# Shaping a minibinder for a Chitinophaga HscB-domain protein

The target is an iron-sulfur cluster co-chaperone HscB C-terminal domain-containing protein from Chitinophaga: MEAMIVYWCLDRMLQHYCKFAFLQNQMEVLKRFEGLMGPGEKYPLPEIFMSEMLELNSQLFELENCGDEAAVLQLGSRISGWMQHLAEDVEPALAAFENSRASQGQITLLKECFVKLKYLLRIQQRISTFATRDKAS

The starting binder has 69 residues: PPSLAERLLDFLRGKRRLSPDDPRDLLDIFGPDDPDYAVEFLEDYAASIGGDNSPVRELVAAFRAAARQ

The predicted pose of the binder on its target:
């Protein structure tokens, strides 16, 4: 009983630190895209992605209203995996961009990735705000 | 009953008219504290489906009016 309680507490602490570190790491990855897109520049994303973003924002709103914190955190974990996958897929292009040697095709991939990460990070920030709101009371 | 996502997609594709509830539901979903984010999302969504931007301008105007309340 006592060892299981300590294990559960430690496991939650590790999950909390991993989520915080991941969110912080994703913000650091976004800084690497600095200078990629000009002021007001747009990159149109596929309709399927934009529809998924609308559905995710709607789903998150409903889960928050229900107070279903476990489902909100599970959604956050799924989104974190997506962001990690996107960043990994473009790492060679991002390194080339940082060295001012990215091809036009690599720039196009980076713009698409950046706009996708921006939307996903906004959802992650909202999840983080929800998950920590009760700790101030 | 259709989800807000279905309603907005149908509106942006010209399959339905804007309802007074649409901008309010959008404000609830995206949060009243950052209406410019919601506008940016809607403009990118409309660009993703192509076509006439007139529906987007109508929706953005309605959304901004709702956000000022």
């Amino acid at each position: 009983m006592e060892a299981m309680i300590v294990y559960w507490c430690l496991d939650r602490m590790l999950q909390h630190y991993c989520k915080f570190a991941f969110l912080q790491n994703q913000m650091e990855v976004l800084k690497r895209f600095e200078g990629l897109m000009g002021p007001g520049e747009k990159y149109p994303l596929p309709e399927i992605f934009m529809s998924e973003m609308l559905e995710l924002n709607s789903q998150l709103f409903e889960l928050e209203n229900c107070g279903d914190e476990a489902a909100v955190l599970q959604l956050g974990s799924r989104i974190s995996g997506w962001m990690q996958h996107l960043a990994e897929d473009v790492e060679p292009a991002l390194a080339a961009f940082e060295n001012s040697r990215a091809s036009q095709g690599q720039i196009t991939l980076l713009k698409e990735c950046f706009v996708k990460l921006k939307y996903l990070l906004r959802i992650q920030q909202r999840i983080s705000t929800f998950a920590t709101r009760d700790k101030a009371s | 009953p259709p989800s807000l996502a279905e309603r907005l997609l149908d509106f942006l594709r010209g399959k339905r008219r804007l309802s007074p509830d649409d901008p309010r539901d959008l404000l609830d979903i995206f949060g009243p504290d950052d209406p410019d984010y919601a506008v940016e999302f809607l403009e990118d969504y409309a660009a993703s489906i192509g076509g006439d931007n007139s529906p987007v301008r109508e929706l953005v105007a309605a959304f901004r009016a709702a956000a000022r309340q």

The site is mostly helical. One stretch of the target presents Glu47, Met50, Ser51, Met53, Leu54, Asn57, Ser58 and Phe61, another adds Val115, Tyr119, Arg122 and Arg126, and a loop runs alongside from Lys42 to Pro46.

All structures here are computed, and every shift in binding reflects a model's assessment of the interface rather than a measurement. Each variant is built on the best design so far, the parent, and compared with it. Changed residues always belong to the binder, and the residues they touch to the target.

## The aromatic residues and their surroundings

Tyr45, on the binder's third helix, rests on the target's Met50, Ser51 and Leu54 and hydrogen-bonds to Ser51. What is the verdict on Y45F: tighter, looser or the same?

Prediction: much tighter, so this becomes the parent. Phe45 keeps Met50 and Ser51 but gives up the hydrogen bond and, in this model, Leu54. The binder's Leu4 now meets Leu54 in place of Ala5 and Leu8. Perhaps the hydroxyl costs more to bury on this greasy surface than its bond repays.

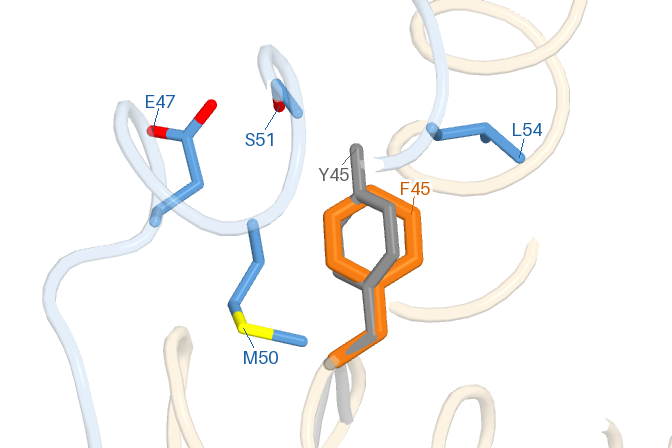
Y45F beside the target's Met50, Ser51 and Leu54, with the old side chain gray, the new one orange and target residues blue. Throughout, dashed lines are the polar contacts of just the one model drawn; only those that persist from model to model count as bonds in the text.

Leu8 grazes Leu54, Asp28 lies against Phe61, Phe30 covers Leu54 and Asn57, and Phe41 sits among Met50, Met53, Leu54 and Tyr119. Is L8I with D28Y, F30Y and F41W an upgrade?

Prediction: no, a steep downgrade. The model finds no reliable binding pose. Tryptophan may crowd the hydrophobic space around position 41, though any of the four changes could contribute.

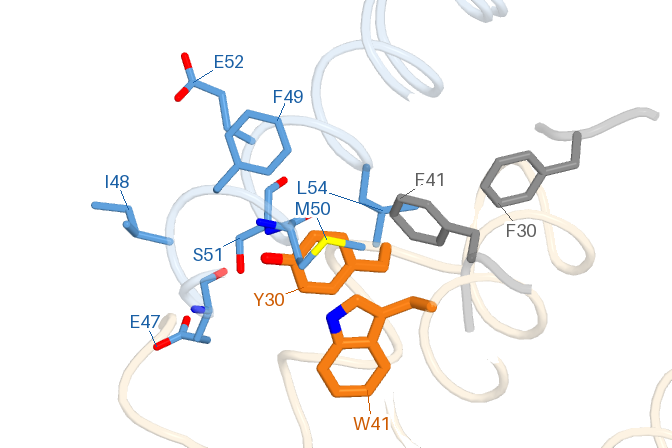
F41W and F30Y overlaid on the parent's pose, near the target's Met50, Ser51 and Leu54.

Ile29 touches Asn57, Ser58 and Phe61, and has a backbone hydrogen bond to Arg126. Phe41 and Phe45 share Met50, while Ala47 has no stable partner. Would dropping the variant with I29L, F41Y, F45W and A47V mean missing a better binder?

Prediction: no, binding declines sharply. No convincing complex emerges. Enlarging both rings over Met50 could overfill the interface, but neither change is tested alone.

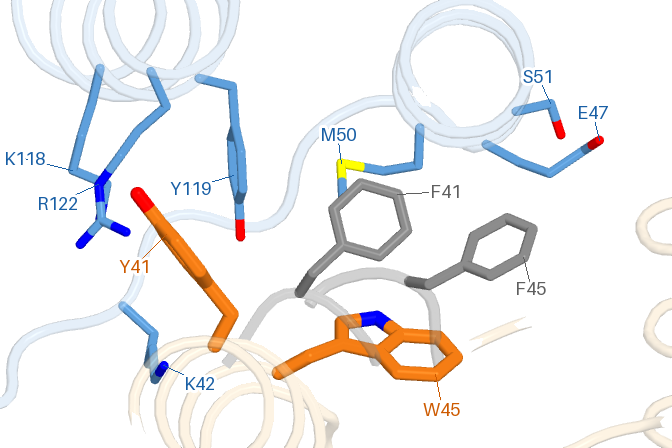
F45W and F41Y overlaid on the parent's pose, near the target's Met50, Ser51 and Tyr119.

Tyr37, also on the third helix, leans on Tyr119 and Arg122. Relative to the parent, is Y37F a tighter or a looser binder?

Prediction: far looser. Phe37 touches the same residues, so the contacts do not explain the loss. The hydroxyl may suit these more polar surroundings. The substitution that helps at position 45 clearly does not transfer here.

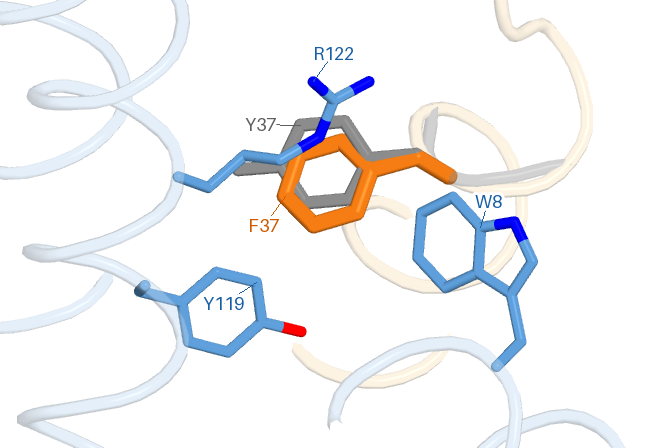
Y37F by the target's Tyr119 and Arg122, with the parent overlaid on the variant's pose.

Ser3 brushes Glu55 and Leu8 brushes Leu54. Phe30 spans Leu54 and Asn57, and Asp34, in a loop, forms a salt bridge with Arg122. How do S3K, L8F, F30L and D34E together change binding?

Prediction: they erode it severely. Glu34 keeps the bridge, Lys3 finds no lasting partner, and Phe8 still only skims Leu54. Leu30 retains Asn57 but loses Leu54, and the first helix rearranges its contacts. Lost coverage of Leu54 by position 30 is one plausible cause.

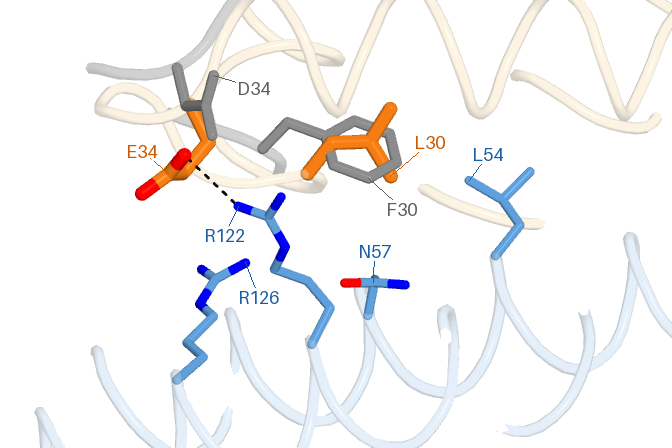
F30L and D34E with the target's Leu54, Asn57 and Arg122.

Ser19 in a loop, and Val60 and Arg68 on the fourth helix, make no regular contact with the target, whereas Phe30 lies on Leu54 and Asn57. Should S19T with F30L, V60I and R68E be considered a downgrade?

Prediction: yes, a large one. The binder cannot be placed with confidence. F30L is the obvious suspect, although distant changes can also disturb a binder's fold.

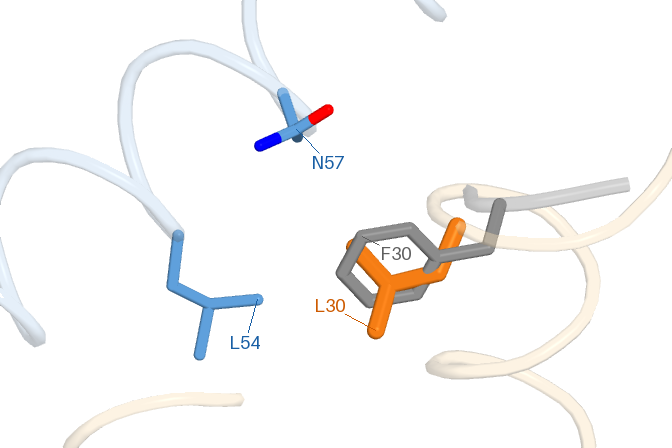
F30L overlaid on the parent's pose, beside the target's Leu54 and Asn57.

## The rim and the first helix

Ser3 lightly touches Glu55, Ala5 sits on Ser51, and Asp28 on Phe61. Asp44, on the third helix, forms a salt bridge with Lys42 and both touches and hydrogen-bonds to Tyr119. With S3T, A5S, D28N and D44Q, is binding tighter, looser or the same?

Prediction: tighter, and all four changes enter the parent. Thr3 and Asn28 keep the old contacts, while Ser5 adds a hydrogen bond to Glu55. Gln44 trades the earlier polar links for a hydrogen bond to the backbone of the target's Tyr43, and lies against Met50 and Tyr119. A longer, neutral side chain may suit this partly hydrophobic spot, but the credit belongs to the set.

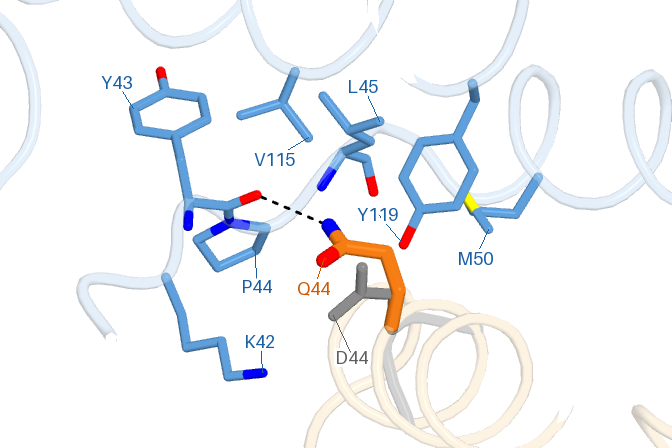
D44Q among the target's Lys42, Tyr43, Met50 and Tyr119.

Asn28, on the second helix, rests against Phe61. Is N28Y an upgrade?

Prediction: no, a downgrade. Tyr28 still touches Phe61, but farther away the binder's Leu4 loses Leu54 and Ser5 loses Ser51 and Glu55, as Leu9 and Arg13 gain contacts. The bulky ring may shift how the whole binder sits.

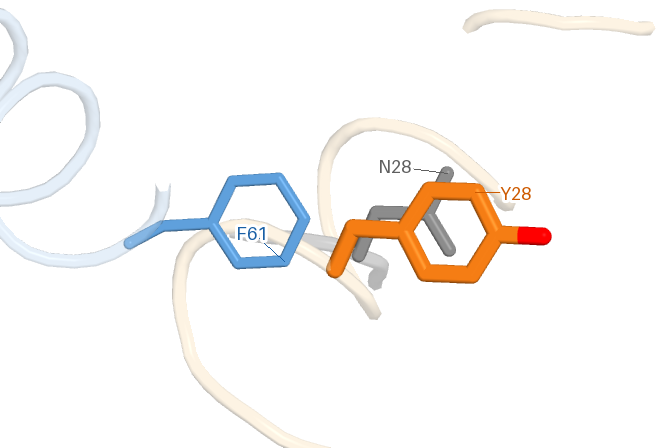
N28Y next to the target's Phe61.

Ser5 touches Ser51 and bonds to Glu55, Leu8 grazes Leu54, Arg13 pairs with Glu47, and Phe30 covers Leu54 and Asn57. If we skip S5T with L8M, R13K and F30L, do we miss a better binder?

Prediction: no, binding declines. Thr5 and Met8 both settle on Leu54, and Lys13 preserves the salt bridge, but Leu30 again lets go of Leu54. The added packing may only partly replace the ring's contribution.

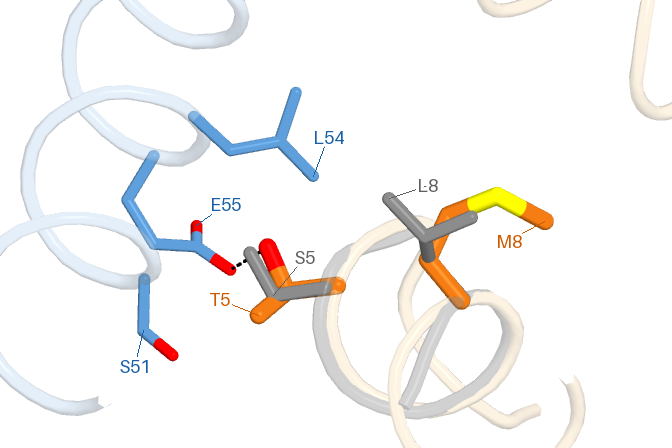
S5T and L8M by the target's Ser51, Leu54 and Glu55, with the parent overlaid on the variant's pose.

Leu9 lies against Glu47, Phe30 against Leu54 and Asn57, and Tyr37 against Tyr119 and Arg122. Gln44 bonds to the Tyr43 backbone. Does L9E with F30Y, Y37L and Q44R bind more tightly or more loosely than the parent?

Prediction: far more loosely. No dependable pose appears. Glu9 would face the target's Glu47, and Arg44 would approach Lys42, so like charges may repel, on top of the loss of the Tyr37 ring.

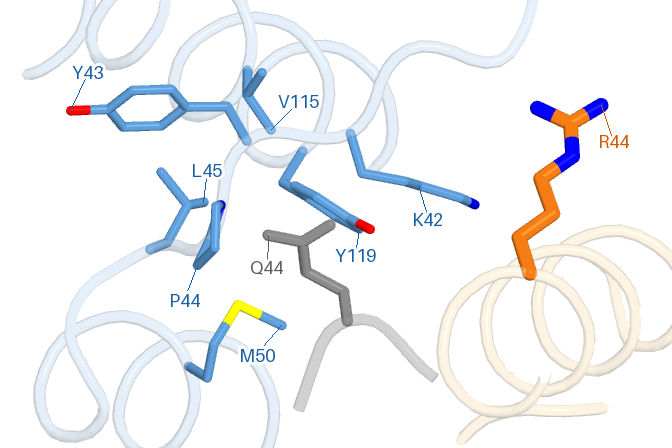
Q44R overlaid on the parent's pose, near the target's Lys42, Tyr43, Met50 and Tyr119.

## Along the target's helices and loop

Leu9 touches Glu47. Ile29 lies on Asn57 and Ser58, its backbone bonded to Arg126. Asp34 pairs with Arg122, and Glu40 skims Tyr119. What do L9R, I29Y, D34W and E40F do to binding?

Prediction: they weaken it greatly. The model settles on no clear complex. Tryptophan cannot make the Arg122 salt bridge, and tyrosine may be too big at position 29, but their effects cannot be separated.

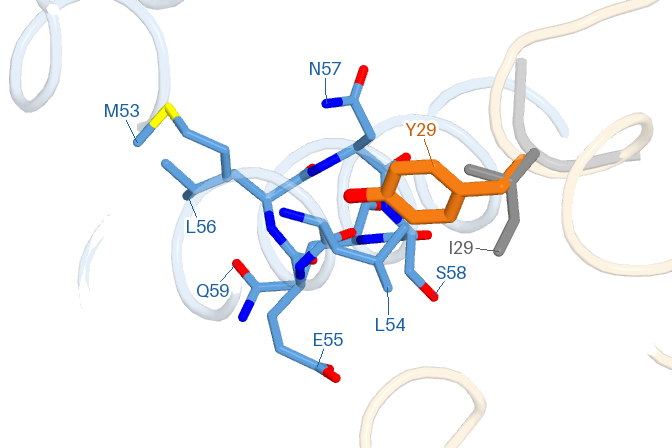
I29Y overlaid on the parent's pose, by the target's Leu54, Asn57 and Ser58.

Ser5 engages Ser51 and Glu55, Arg13 pairs with Glu47, Phe45 now covers Met50, Ser51 and Leu54, and Ala47 just reaches Pro44. Is S5A with R13G, F45L and A47L a downgrade?

Prediction: yes, a substantial one. Ala5 touches only Leu54, Gly13 loses the salt bridge, and Leu45 keeps only Met50. Leu47 gains Lys42, Tyr43 and Pro44, which apparently cannot offset the losses. Glycine may also loosen the first helix.

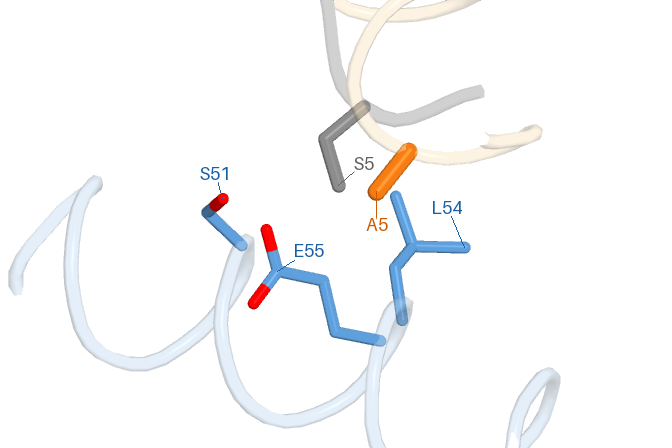
S5A near the target's Ser51, Leu54 and Glu55.

Leu9 meets Glu47, Ile29 meets Asn57 and Ser58, Phe41 nestles among Met50, Met53, Leu54 and Tyr119, and Gln44 reaches the Tyr43 backbone. What is the verdict on L9R, I29Y, F41I and Q44S together?

Prediction: much looser. No trustworthy pose is found. Shrinking positions 41 and 44 probably leaves gaps over Met50, although L9R and I29Y also appear together in an earlier variant that fares badly.

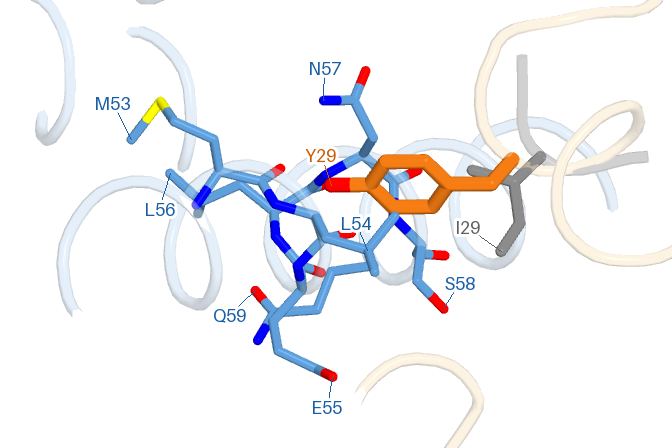
I29Y overlaid on the parent's pose, alongside the target's Met53, Asn57 and Ser58.

Leu9, on the first helix, presses against Glu47. Is L9F alone an upgrade?

Prediction: no, a downgrade. Phe9 keeps that contact, while the binder's Ser5 switches its hydrogen bond from Glu55 to Ser51 and Phe45 loses Ser51. A large ring may fit poorly beside the charged glutamate, though the contacts leave the cause open.

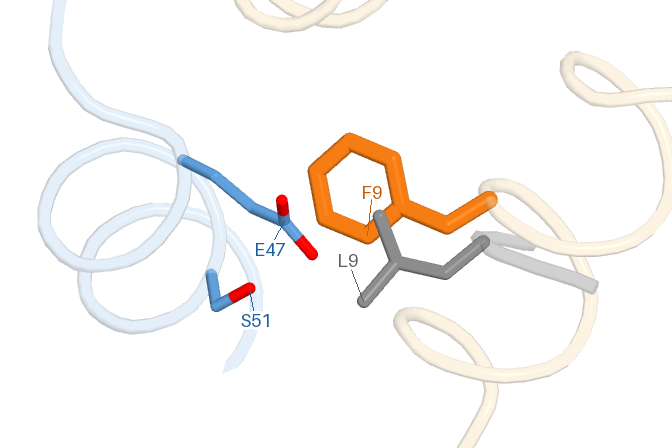
L9F with the target's Glu47 and Ser51.

Leu4, Phe30 and Phe45 all touch Leu54, and Ser5 bonds to Glu55. Would leaving out the variant with L4F, S5V, F30R and F45M cost us a better binder?

Prediction: no, binding falls steeply. The binder has no credible placement. Two rings disappear and a charge arrives beside Leu54, which likely disrupts the hydrophobic center.

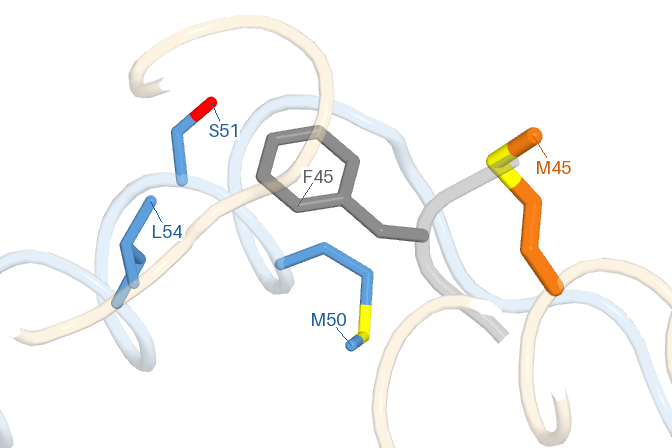
F45M overlaid on the parent's pose, against the target's Met50, Ser51 and Leu54.

Phe30, on the second helix, covers Leu54 and Asn57. Relative to the parent, is F30T tighter or looser?

Prediction: far looser. This single change leaves the pose unresolved, so position 30 matters in its own right. Small, polar threonine presumably cannot replace the ring's packing, whether against the target or within the binder.

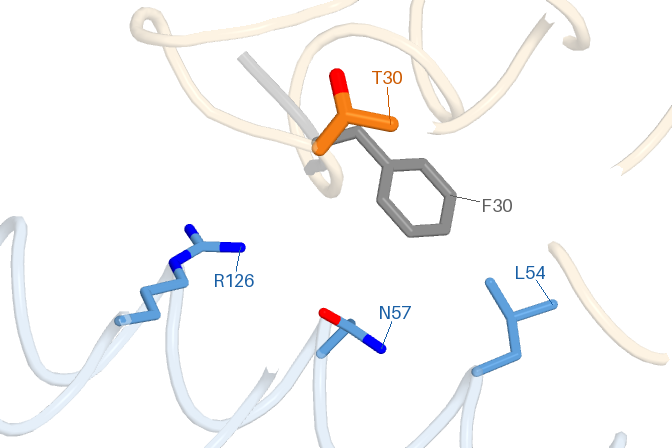
F30T overlaid on the parent's pose, near the target's Leu54, Asn57 and Arg126.

Leu9 and Ile49 both touch the target's Glu47, Ser19 has no regular partner, and the binder's Ala47 grazes Pro44. How do L9V, S19T, A47M and I49V change binding?

Prediction: they boost it, and all four are kept. Both valines retain Glu47, and Thr19 stays clear of the target. Met47 lies on Lys42 and Pro44, and the binder's Ser48 gains Met50. Better coverage of the loop and less bulk around Glu47 may both help. The Ser5 bond moves to Ser51 and Phe45 loses Ser51, just as with L9F, so those shifts alone do not decide the outcome.

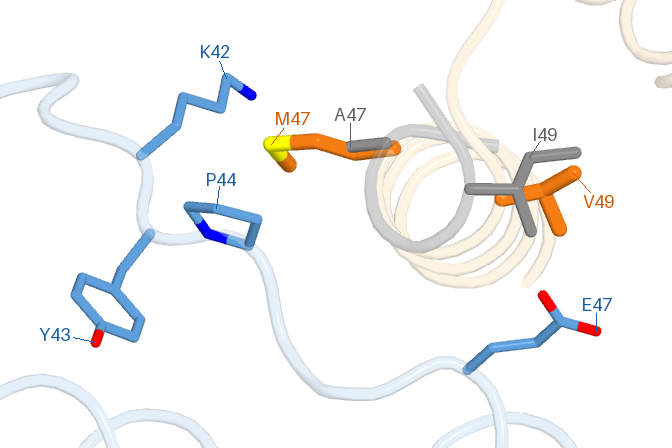
A47M and I49V beside the target's Lys42, Tyr43, Pro44 and Glu47.

## What the target wants

That variant is the best overall, carrying S3T, A5S, L9V, S19T, D28N, D44Q, Y45F, A47M and I49V. It has a confidently modelled interface and is predicted to bind far better than the starting design.

Its sequence is: PPTLSERLVDFLRGKRRLTPDDPRDLLNIFGPDDPDYAVEFLEQFAMSVGGDNSPVRELVAAFRAAARQ

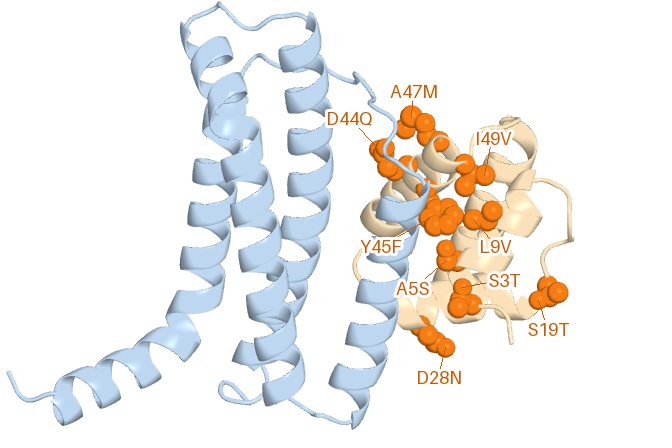
The final complex, with the target pale blue, the binder pale orange and side chains that differ from the start as orange spheres.

The predictions favor phenylalanines at binder positions 30, 41 and 45, covering the target's hydrophobic patch of Met50, Met53 and Leu54. Single changes support Phe30 over threonine and Phe45 over tyrosine, whereas Phe41 is only ever changed in company. Position 37, beside the target's Arg122, does much better with tyrosine than with phenylalanine.

Around this center, the favored design keeps Ile29 on the target's Asn57 and Ser58, and salt bridges from Arg13 to Glu47 and from Asp34 to Arg122. It uses neutral polar side chains at binder positions 5, 28 and 44, small hydrophobic ones at 9 and 49, and methionine at 47 against the target's loop. Those choices arrive in groups, so their individual worth is uncertain.

The predictions argue against aromatic rings at positions 9 and 28 and against removing the Tyr37 hydroxyl. Less directly, they also discourage shrinking or enlarging the central rings, or placing like charges across the interface.